Designing a minibinder against a DUF309 protein

The starting design was a 64-residue minibinder whose third and fourth helices lay against a largely helical face of its target, a DUF309 domain-containing protein from a Planctomycetales bacterium.

Target sequence: MMSNIPVLLPATQMPPYSYVPGKFPHPIRDPKGHSFGTAAEKVMYLDPDKWDYCDTYLRGIDLFNHGYYWESHESWEAVWNAAGREGTVADFIKGLIKLAAASVKAREGSAIGVARHATRGDKLFGKVQAETPNLMGLSLVELREFAQHLASNAEQVVNTSDAPVARLHDYVLVPAKTNATKTV

Starting binder: TAREILERMKATEDREEFKRLARELKRAFEEQGPDDPVEDELQNLMIDRLGVSVEDLLIGDDLD

Computed backbone of the complex, before any changes:
Amino acid sequence: MMSNIPVLLPATQMPPYSYVPGKFPHPIRDPKGHSFGTAAEKVMYLDPDKWDYCDTYLRGIDLFNHGYYWESHESWEAVWNAAGREGTVADFIKGLIKLAAASVKAREGSAIGVARHATRGDKLFGKVQAETPNLMGLSLVELREFAQHLASNAEQVVNTSDAPVARLHDYVLVPAKTNATKTV
Amino acid sequence: TAREILERMKATEDREEFKRLARELKRAFEEQGPDDPVEDELQNLMIDRLGVSVEDLLIGDDLD
Repeated sequence: MMSNIPVLLPATQMPPYSYVPGKFPHPIRDPKGHSFGTAAEKVMYLDPDKWDYCDTYLRGIDLFNHGYYWESHESWEAVWNAAGREGTVADFIKGLIKLAAASVKAREGSAIGVARHATRGDKLFGKVQAETPNLMGLSLVELREFAQHLASNAEQVVNTSDAPVARLHDYVLVPAKTNATKTV
Repeated sequence: TAREILERMKATEDREEFKRLARELKRAFEEQGPDDPVEDELQNLMIDRLGVSVEDLLIGDDLD
């Protein structure tokens, strides 16, 4: 059964394609890229208790949920830098980045890449889970189940379609205030 | 090995040599398997030297 995919930032336009190395122009550096000439997204400050006010975090979720995996990792990299690159919140964001990276590897045709990135993501989420069951609106149990599913089903997840966007997963990231965060 | 390439990356001040070694290290990960400690050190080195995340290297196809 197909789920309804929420749009957290409905005013945001999705790019015309999701970058897959070797299939499409690099979004930023290639003159034909969908974001050529634009500045990298910056996050000046992250309050993990106010994650729902961080548009960059939410944009990463919308991009991931709609099959824009490379673009999702780009948004989350900005959040990860704002989180200070170390600690529980940084590990949480890096885990999400690893799920996006695994998904890009699936579009590249690398089941090994899927499994390796997803396994690293699960390991990071495990460190976060030791501190809190939920963070920034997401359940660590659910994230780990998803990461483990990707790692175990890497061959089935591979999708080398030439379509500009290919949504790979039934699982949808749905952040909620009832998954209250624990500040670390 | 992945560790040996990382140490060469730390030693060089040449930006183009640094990029070449980074691509070589990516290939080493792909051929020899993951090395989380080396990747973690590479993460900080990439940010310091190129201003990009290690994920740009690991899932991208260039550093131009």

All structures here were predicted, and every judgment of binding was computed from them rather than measured.

On the binder's third helix, D36, E39 and D40 formed salt bridges among the target's K98, R120 and K123, while Q43 and I47 leaned on target W80. On the fourth, E55 paired with target K98, D56 hydrogen-bonded to target H73, and I59 nestled against target W70, H73, A101 and V104. Each mutant was made from the best design so far, the parent, and compared with it.

The P34A/D56S mutant was predicted to keep roughly the parent's affinity. Binder P34 had rested on target R116, and alanine gave up that contact. Serine at 56 kept the hydrogen bond to target H73 while removing a negative charge near target E74. The effects may have been small or may have cancelled, and neither substitution was carried forward.

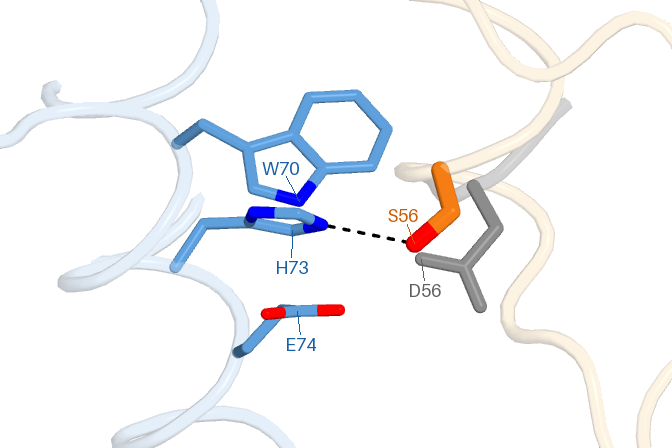
D56S beside target W70, H73 and E74, with the old side chain in gray, the new one in orange and target residues in blue. Here and below, any dashes link polar atoms that lie close in one sampled model; some don't hold up in repeat predictions, and the text doesn't count them.

With E55L/G60M introduced, predicted affinity fell sharply. Leucine could not keep binder E55's salt bridge to target K98, and in a shifted pose it settled against target W70, H73, A100, A101 and V104. Binder E39 lost its own bridge to K98, and M60 found no steady partner.

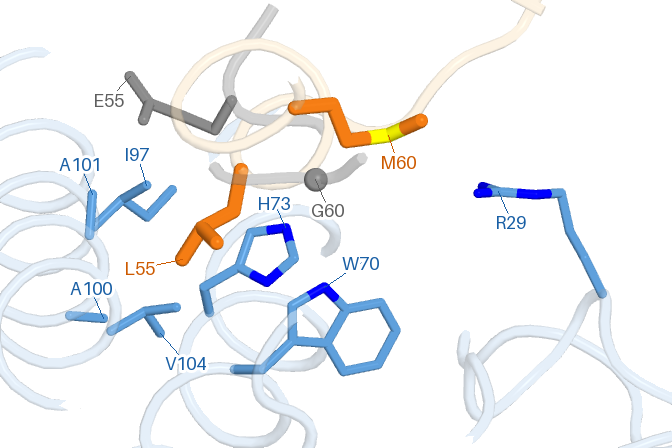
E55L and G60M with target R29, W70, H73, I97, A100, A101 and V104.

For E55A, the computed result was weaker binding. The glutamate had lain along target I97 and K98, whereas alanine only grazed target H73, E77 and I97. Binder Q43 also lost its hydrogen bond to target K94. This single substitution suggested that the glutamate's reach, its charge or both mattered.

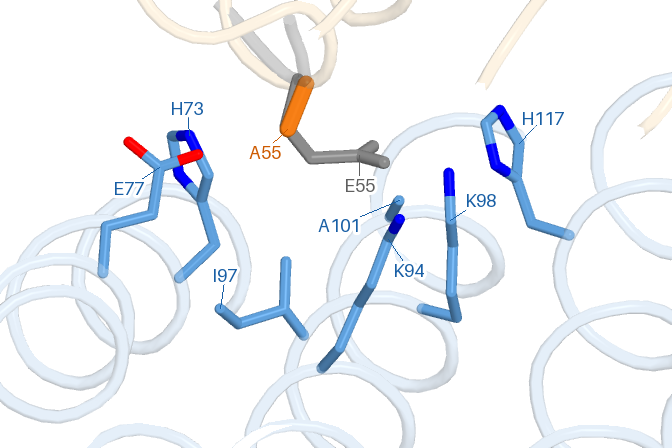
E55A among target H73, E77, K94, I97 and K98.

The E55R mutant was predicted to lose much of the parent's affinity. It could not be placed reliably on the target, so its contacts were unknown. Plausibly, a positive side chain was repelled by target K98, the lysine that had attracted the glutamate.

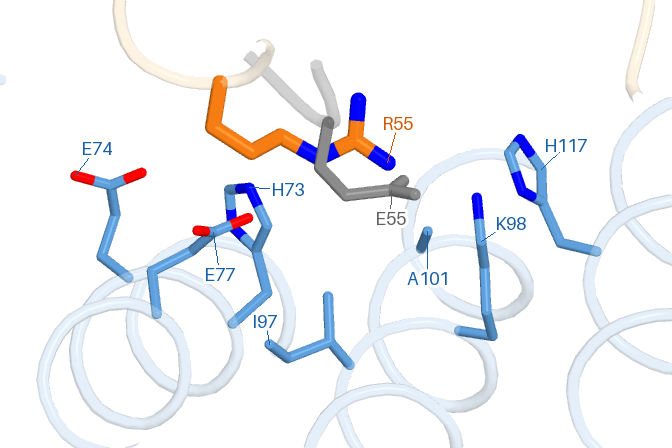
E55R with target H73, E74, E77, I97 and K98.

With E39W/D56F in place, modelled affinity dropped steeply, and no dependable pose emerged. Bulky rings replaced both an acid paired with target K98 and one hydrogen-bonded to target H73. Lost polar contacts or crowding could have been responsible, at either position.

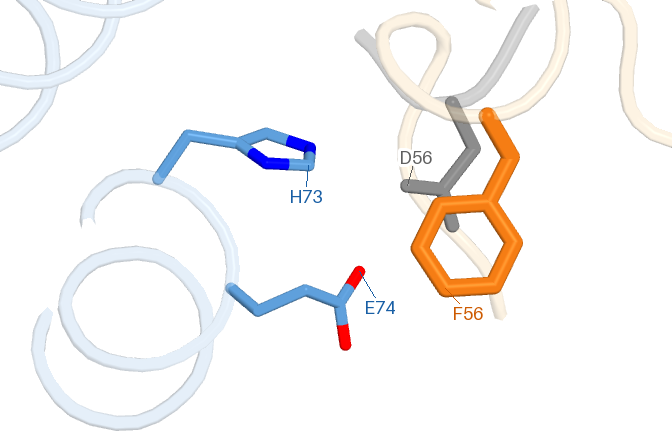
D56F laid onto the parent's pose, beside target H73 and E74.

Binding computed for G33Y/I59K was far weaker, and the binder's placement was uncertain. Binder G33 had only brushed target R116, but I59 had occupied the largely nonpolar patch around target W70, A101 and V104. Burying a charged lysine there would probably be costly, although the tyrosine may have contributed.

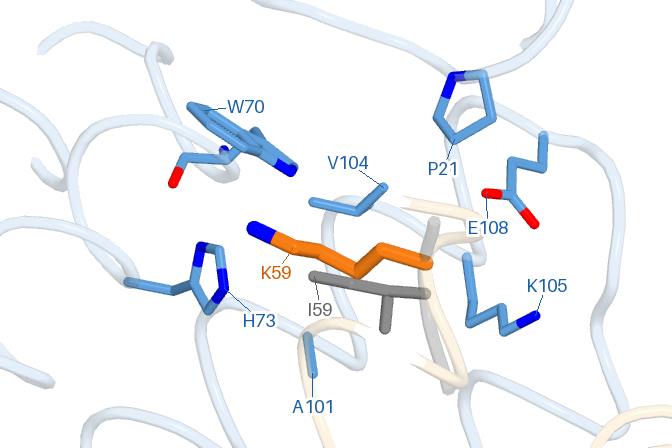
I59K laid onto the parent's pose, among target W70, H73, A101, V104 and K105.

The I47A/D56Y mutant was expected to lose affinity. Alanine at 47 gave up the packing on target W80 and scarcely reached target R85. Tyrosine at 56 traded the hydrogen bond to target H73 for packing against target W70, H73 and E77. The new contacts apparently did not repay the losses, and the starting design remained the parent.

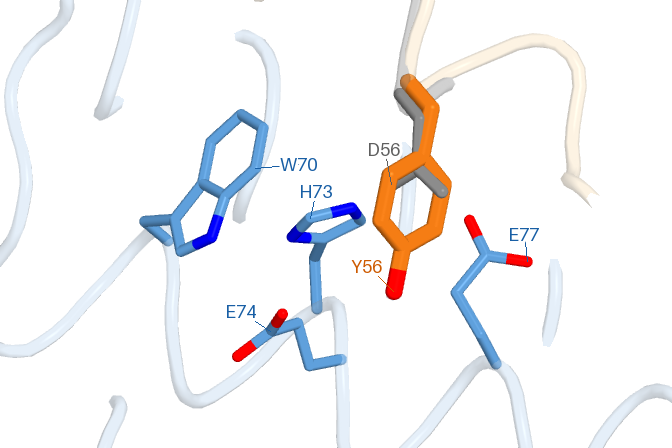
D56Y with target W70, H73, E74 and E77.

With T1M/I47Y introduced, predicted affinity rose, and this mutant became the parent. Where isoleucine had touched target W80 and R85, tyrosine lay against target N81 and R85 and hydrogen-bonded to N81. Binder I59 also gained contact with target K105. A ring with a polar tip seemed suited to this partly polar surface. Position 1 made no steady contact before or after, so Y47 was the likelier cause, though it was not tested alone.

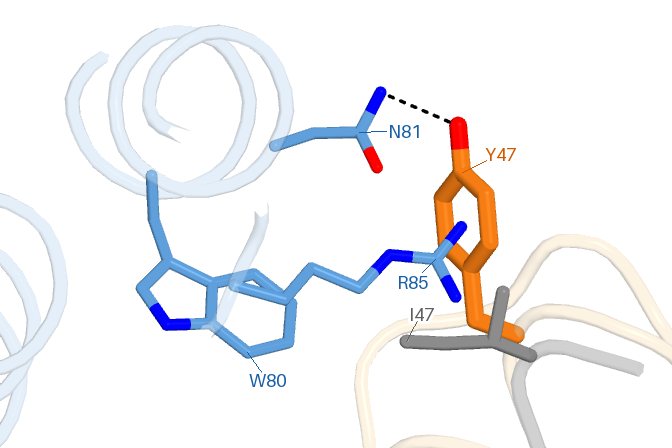
I47Y beside target W80, N81 and R85.

For V54A/I59V, computed binding was weaker. Valine at 59, one carbon smaller than isoleucine, still met target A101 and V104 but no longer reached W70, H73 or K105. Alanine at 54 lost a faint touch on target K94, and the backbone of binder F29 and E30 lost hydrogen bonds to target R116. An underfilled patch at 59 was a reasonable, unproven explanation.

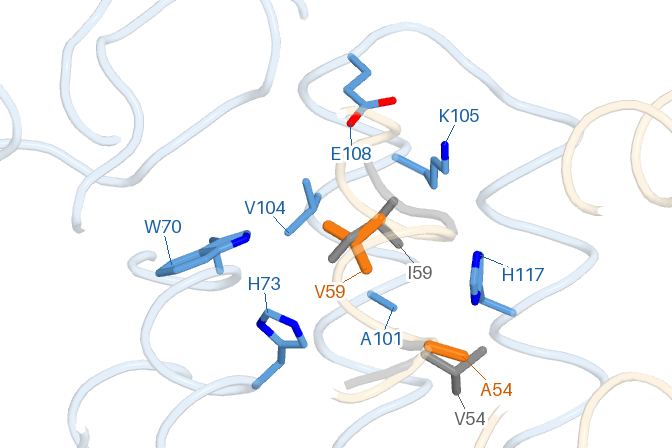
I59V and V54A with target W70, H73, A101, V104 and K105.

The Q43D mutant was predicted to gain affinity, and it became the parent. Aspartate kept the glutamine's contact with target W80 and turned a hydrogen bond with target K94 into a salt bridge. Binder Y47 and S53 also made new contacts with target E77, although binder D56 now sat near that like charge. The gain belonged to this one substitution, probably through its charge pairing with the lysine.

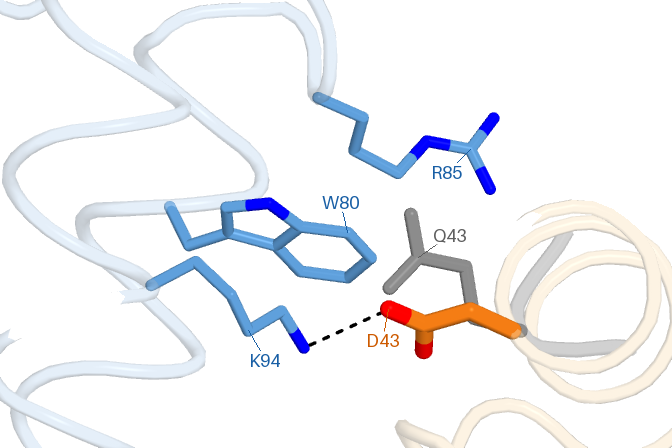
Q43D with target W80, R85 and K94.

Once E55W/D64Y was introduced, predicted affinity fell a long way. Tryptophan spread across target H73, E77, W80, K94, I97 and K98, but forfeited the salt bridges that E55 by then made with both lysines. Binder Y47 lost its packing on target E77 and W80, while Y64 came to rest on target R29. Broad contact seemed a poor replacement for complementary charge.

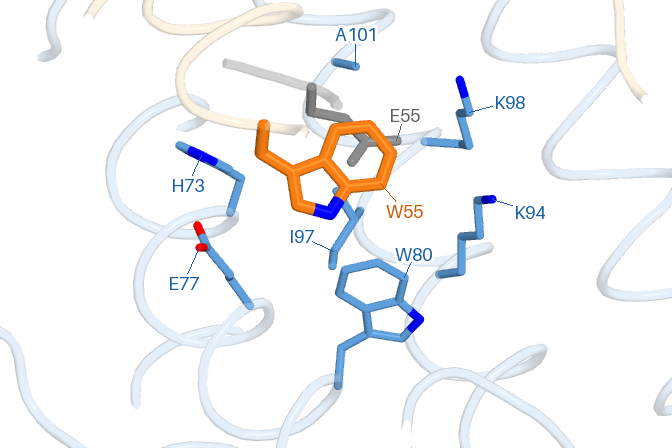
E55W among target H73, E77, W80, K94, I97 and K98.

Computation gave Q32E/D64N tighter binding, and both substitutions passed into the parent. The binder's terminal D64 had only skimmed target R29, whereas N64 made a backbone hydrogen bond to it. Position 32 had no steady target contact in either form, and binder E55 lost its packing on target K98 while keeping the salt bridge. These modest changes did not fully explain the gain.

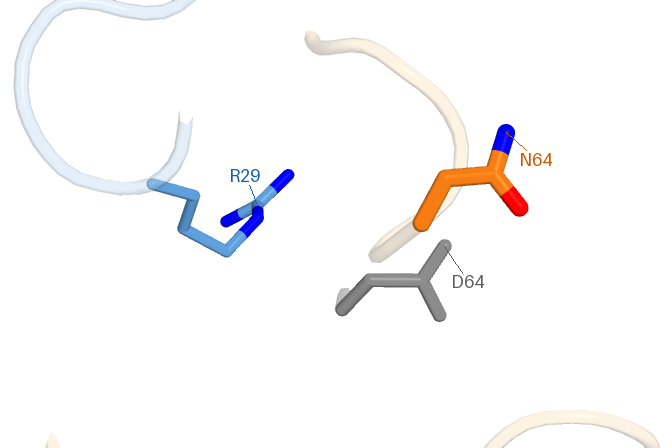
D64N beside target R29.

The E55K/L63V mutant was predicted to lose a great deal of affinity, and it yielded no trustworthy pose. Binder L63 had made only glancing contact with target R29. Suspicion therefore fell on the charge reversal at 55, which put a lysine where glutamate had bridged target K94 and K98.

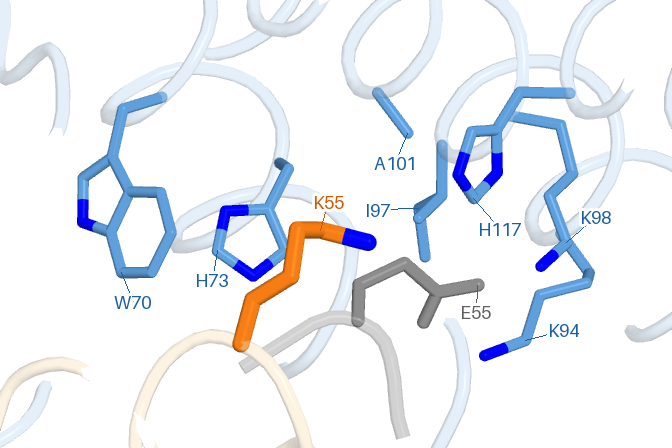
E55K laid onto the parent's pose, near target H73, K94, I97 and K98.

With Y47F/E55R introduced, modelled affinity fell heavily, and the binding arrangement was unresolved. Phenylalanine removed the hydroxyl from a ring that had lain against target E77, W80, N81 and R85, and arginine reversed the charge facing target K94 and K98. Since E55R alone had already been very damaging, this mutant said little about Y47F.

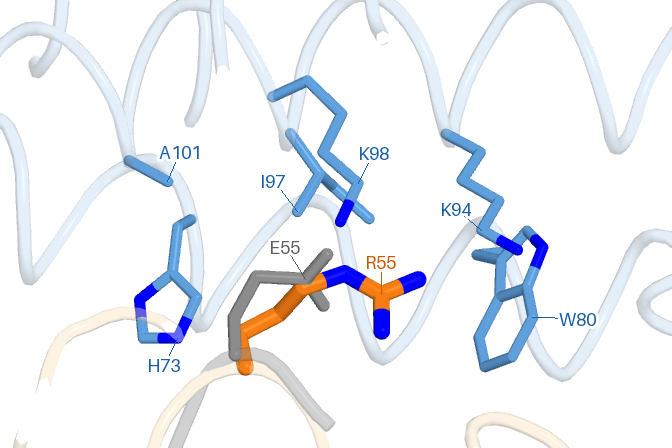
E55R with target H73, W80, K94, I97 and K98.

Computed binding for D48E/D56S was weaker. The longer acid at 48 lost the aspartate's salt bridge to target R85, which paired with binder D43 instead. Serine at 56 removed the repulsion from target E74 and E77, but this time lost the hydrogen bond to target H73, along with contact to W70. D56S had been tolerated in an earlier pair, so D48E or the changed parent may have made the difference.

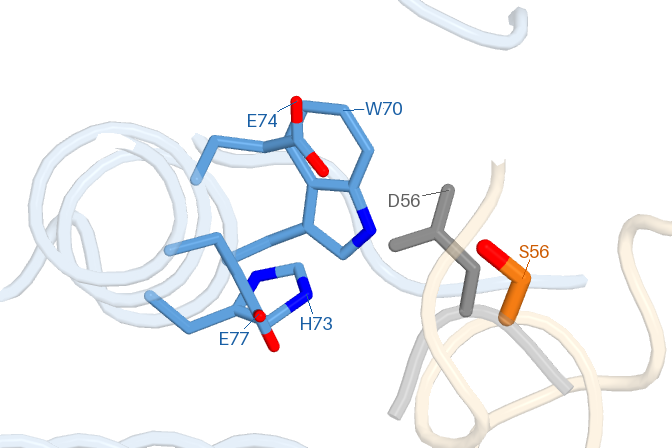
D56S with target W70, H73, E74 and E77.

The Y47A/I59L mutant was predicted to lose affinity. Alanine at 47 kept contact with target R85 but left E77, W80 and N81. Leucine at 59 held target A101, V104 and K105 while exchanging W70 and H117 for H73, and binder D61 lost its salt bridge to target R29. Either substitution could have carried the cost, and the parent stood.

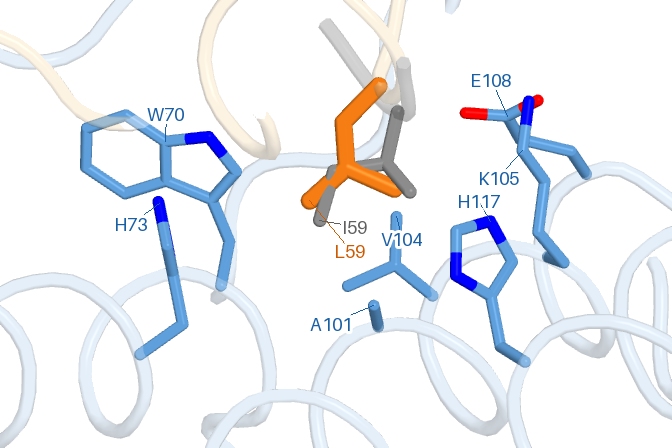
I59L among target W70, H73, A101, V104, K105 and H117.

The best design overall thus carried T1M/Q32E/Q43D/I47Y/D64N. It had a confidently modelled interface and was predicted to bind far better than the starting design.

Final binder: MAREILERMKATEDREEFKRLARELKRAFEEEGPDDPVEDELDNLMYDRLGVSVEDLLIGDDLN

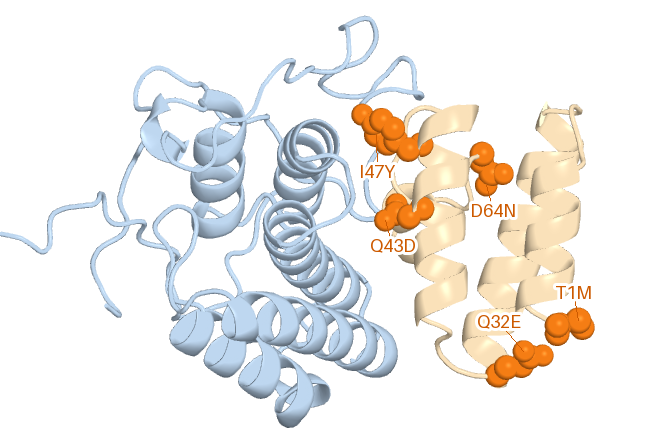
The whole final complex, with the target in pale blue, the binder in pale orange and the side chains that differ from the start as orange spheres.

Above all, the predictions favored binder acids facing the target's basic residues: D43 and E55 at K94, E39 and E55 at K98, D36 and D40 at R120, D48 at R85, and D61 at R29. Glutamate at 55 stood out, since every mutant that replaced it fared worse, whether the new side chain was small, hydrophobic or positive.

Alongside those charges, the predictions favored isoleucine at binder position 59 to fill the patch around target W70, A101 and V104, and tyrosine at 47 to cover target W80, N81 and R85. They also leaned toward a small polar residue at 56 able to hydrogen-bond to target H73, and asparagine at 64 near target R29. Those preferences came from paired substitutions and were less certain. The changes to avoid appeared to be alanine at 47, aromatic bulk at 56, a smaller or charged residue at 59 and, most clearly, a positive charge at 55.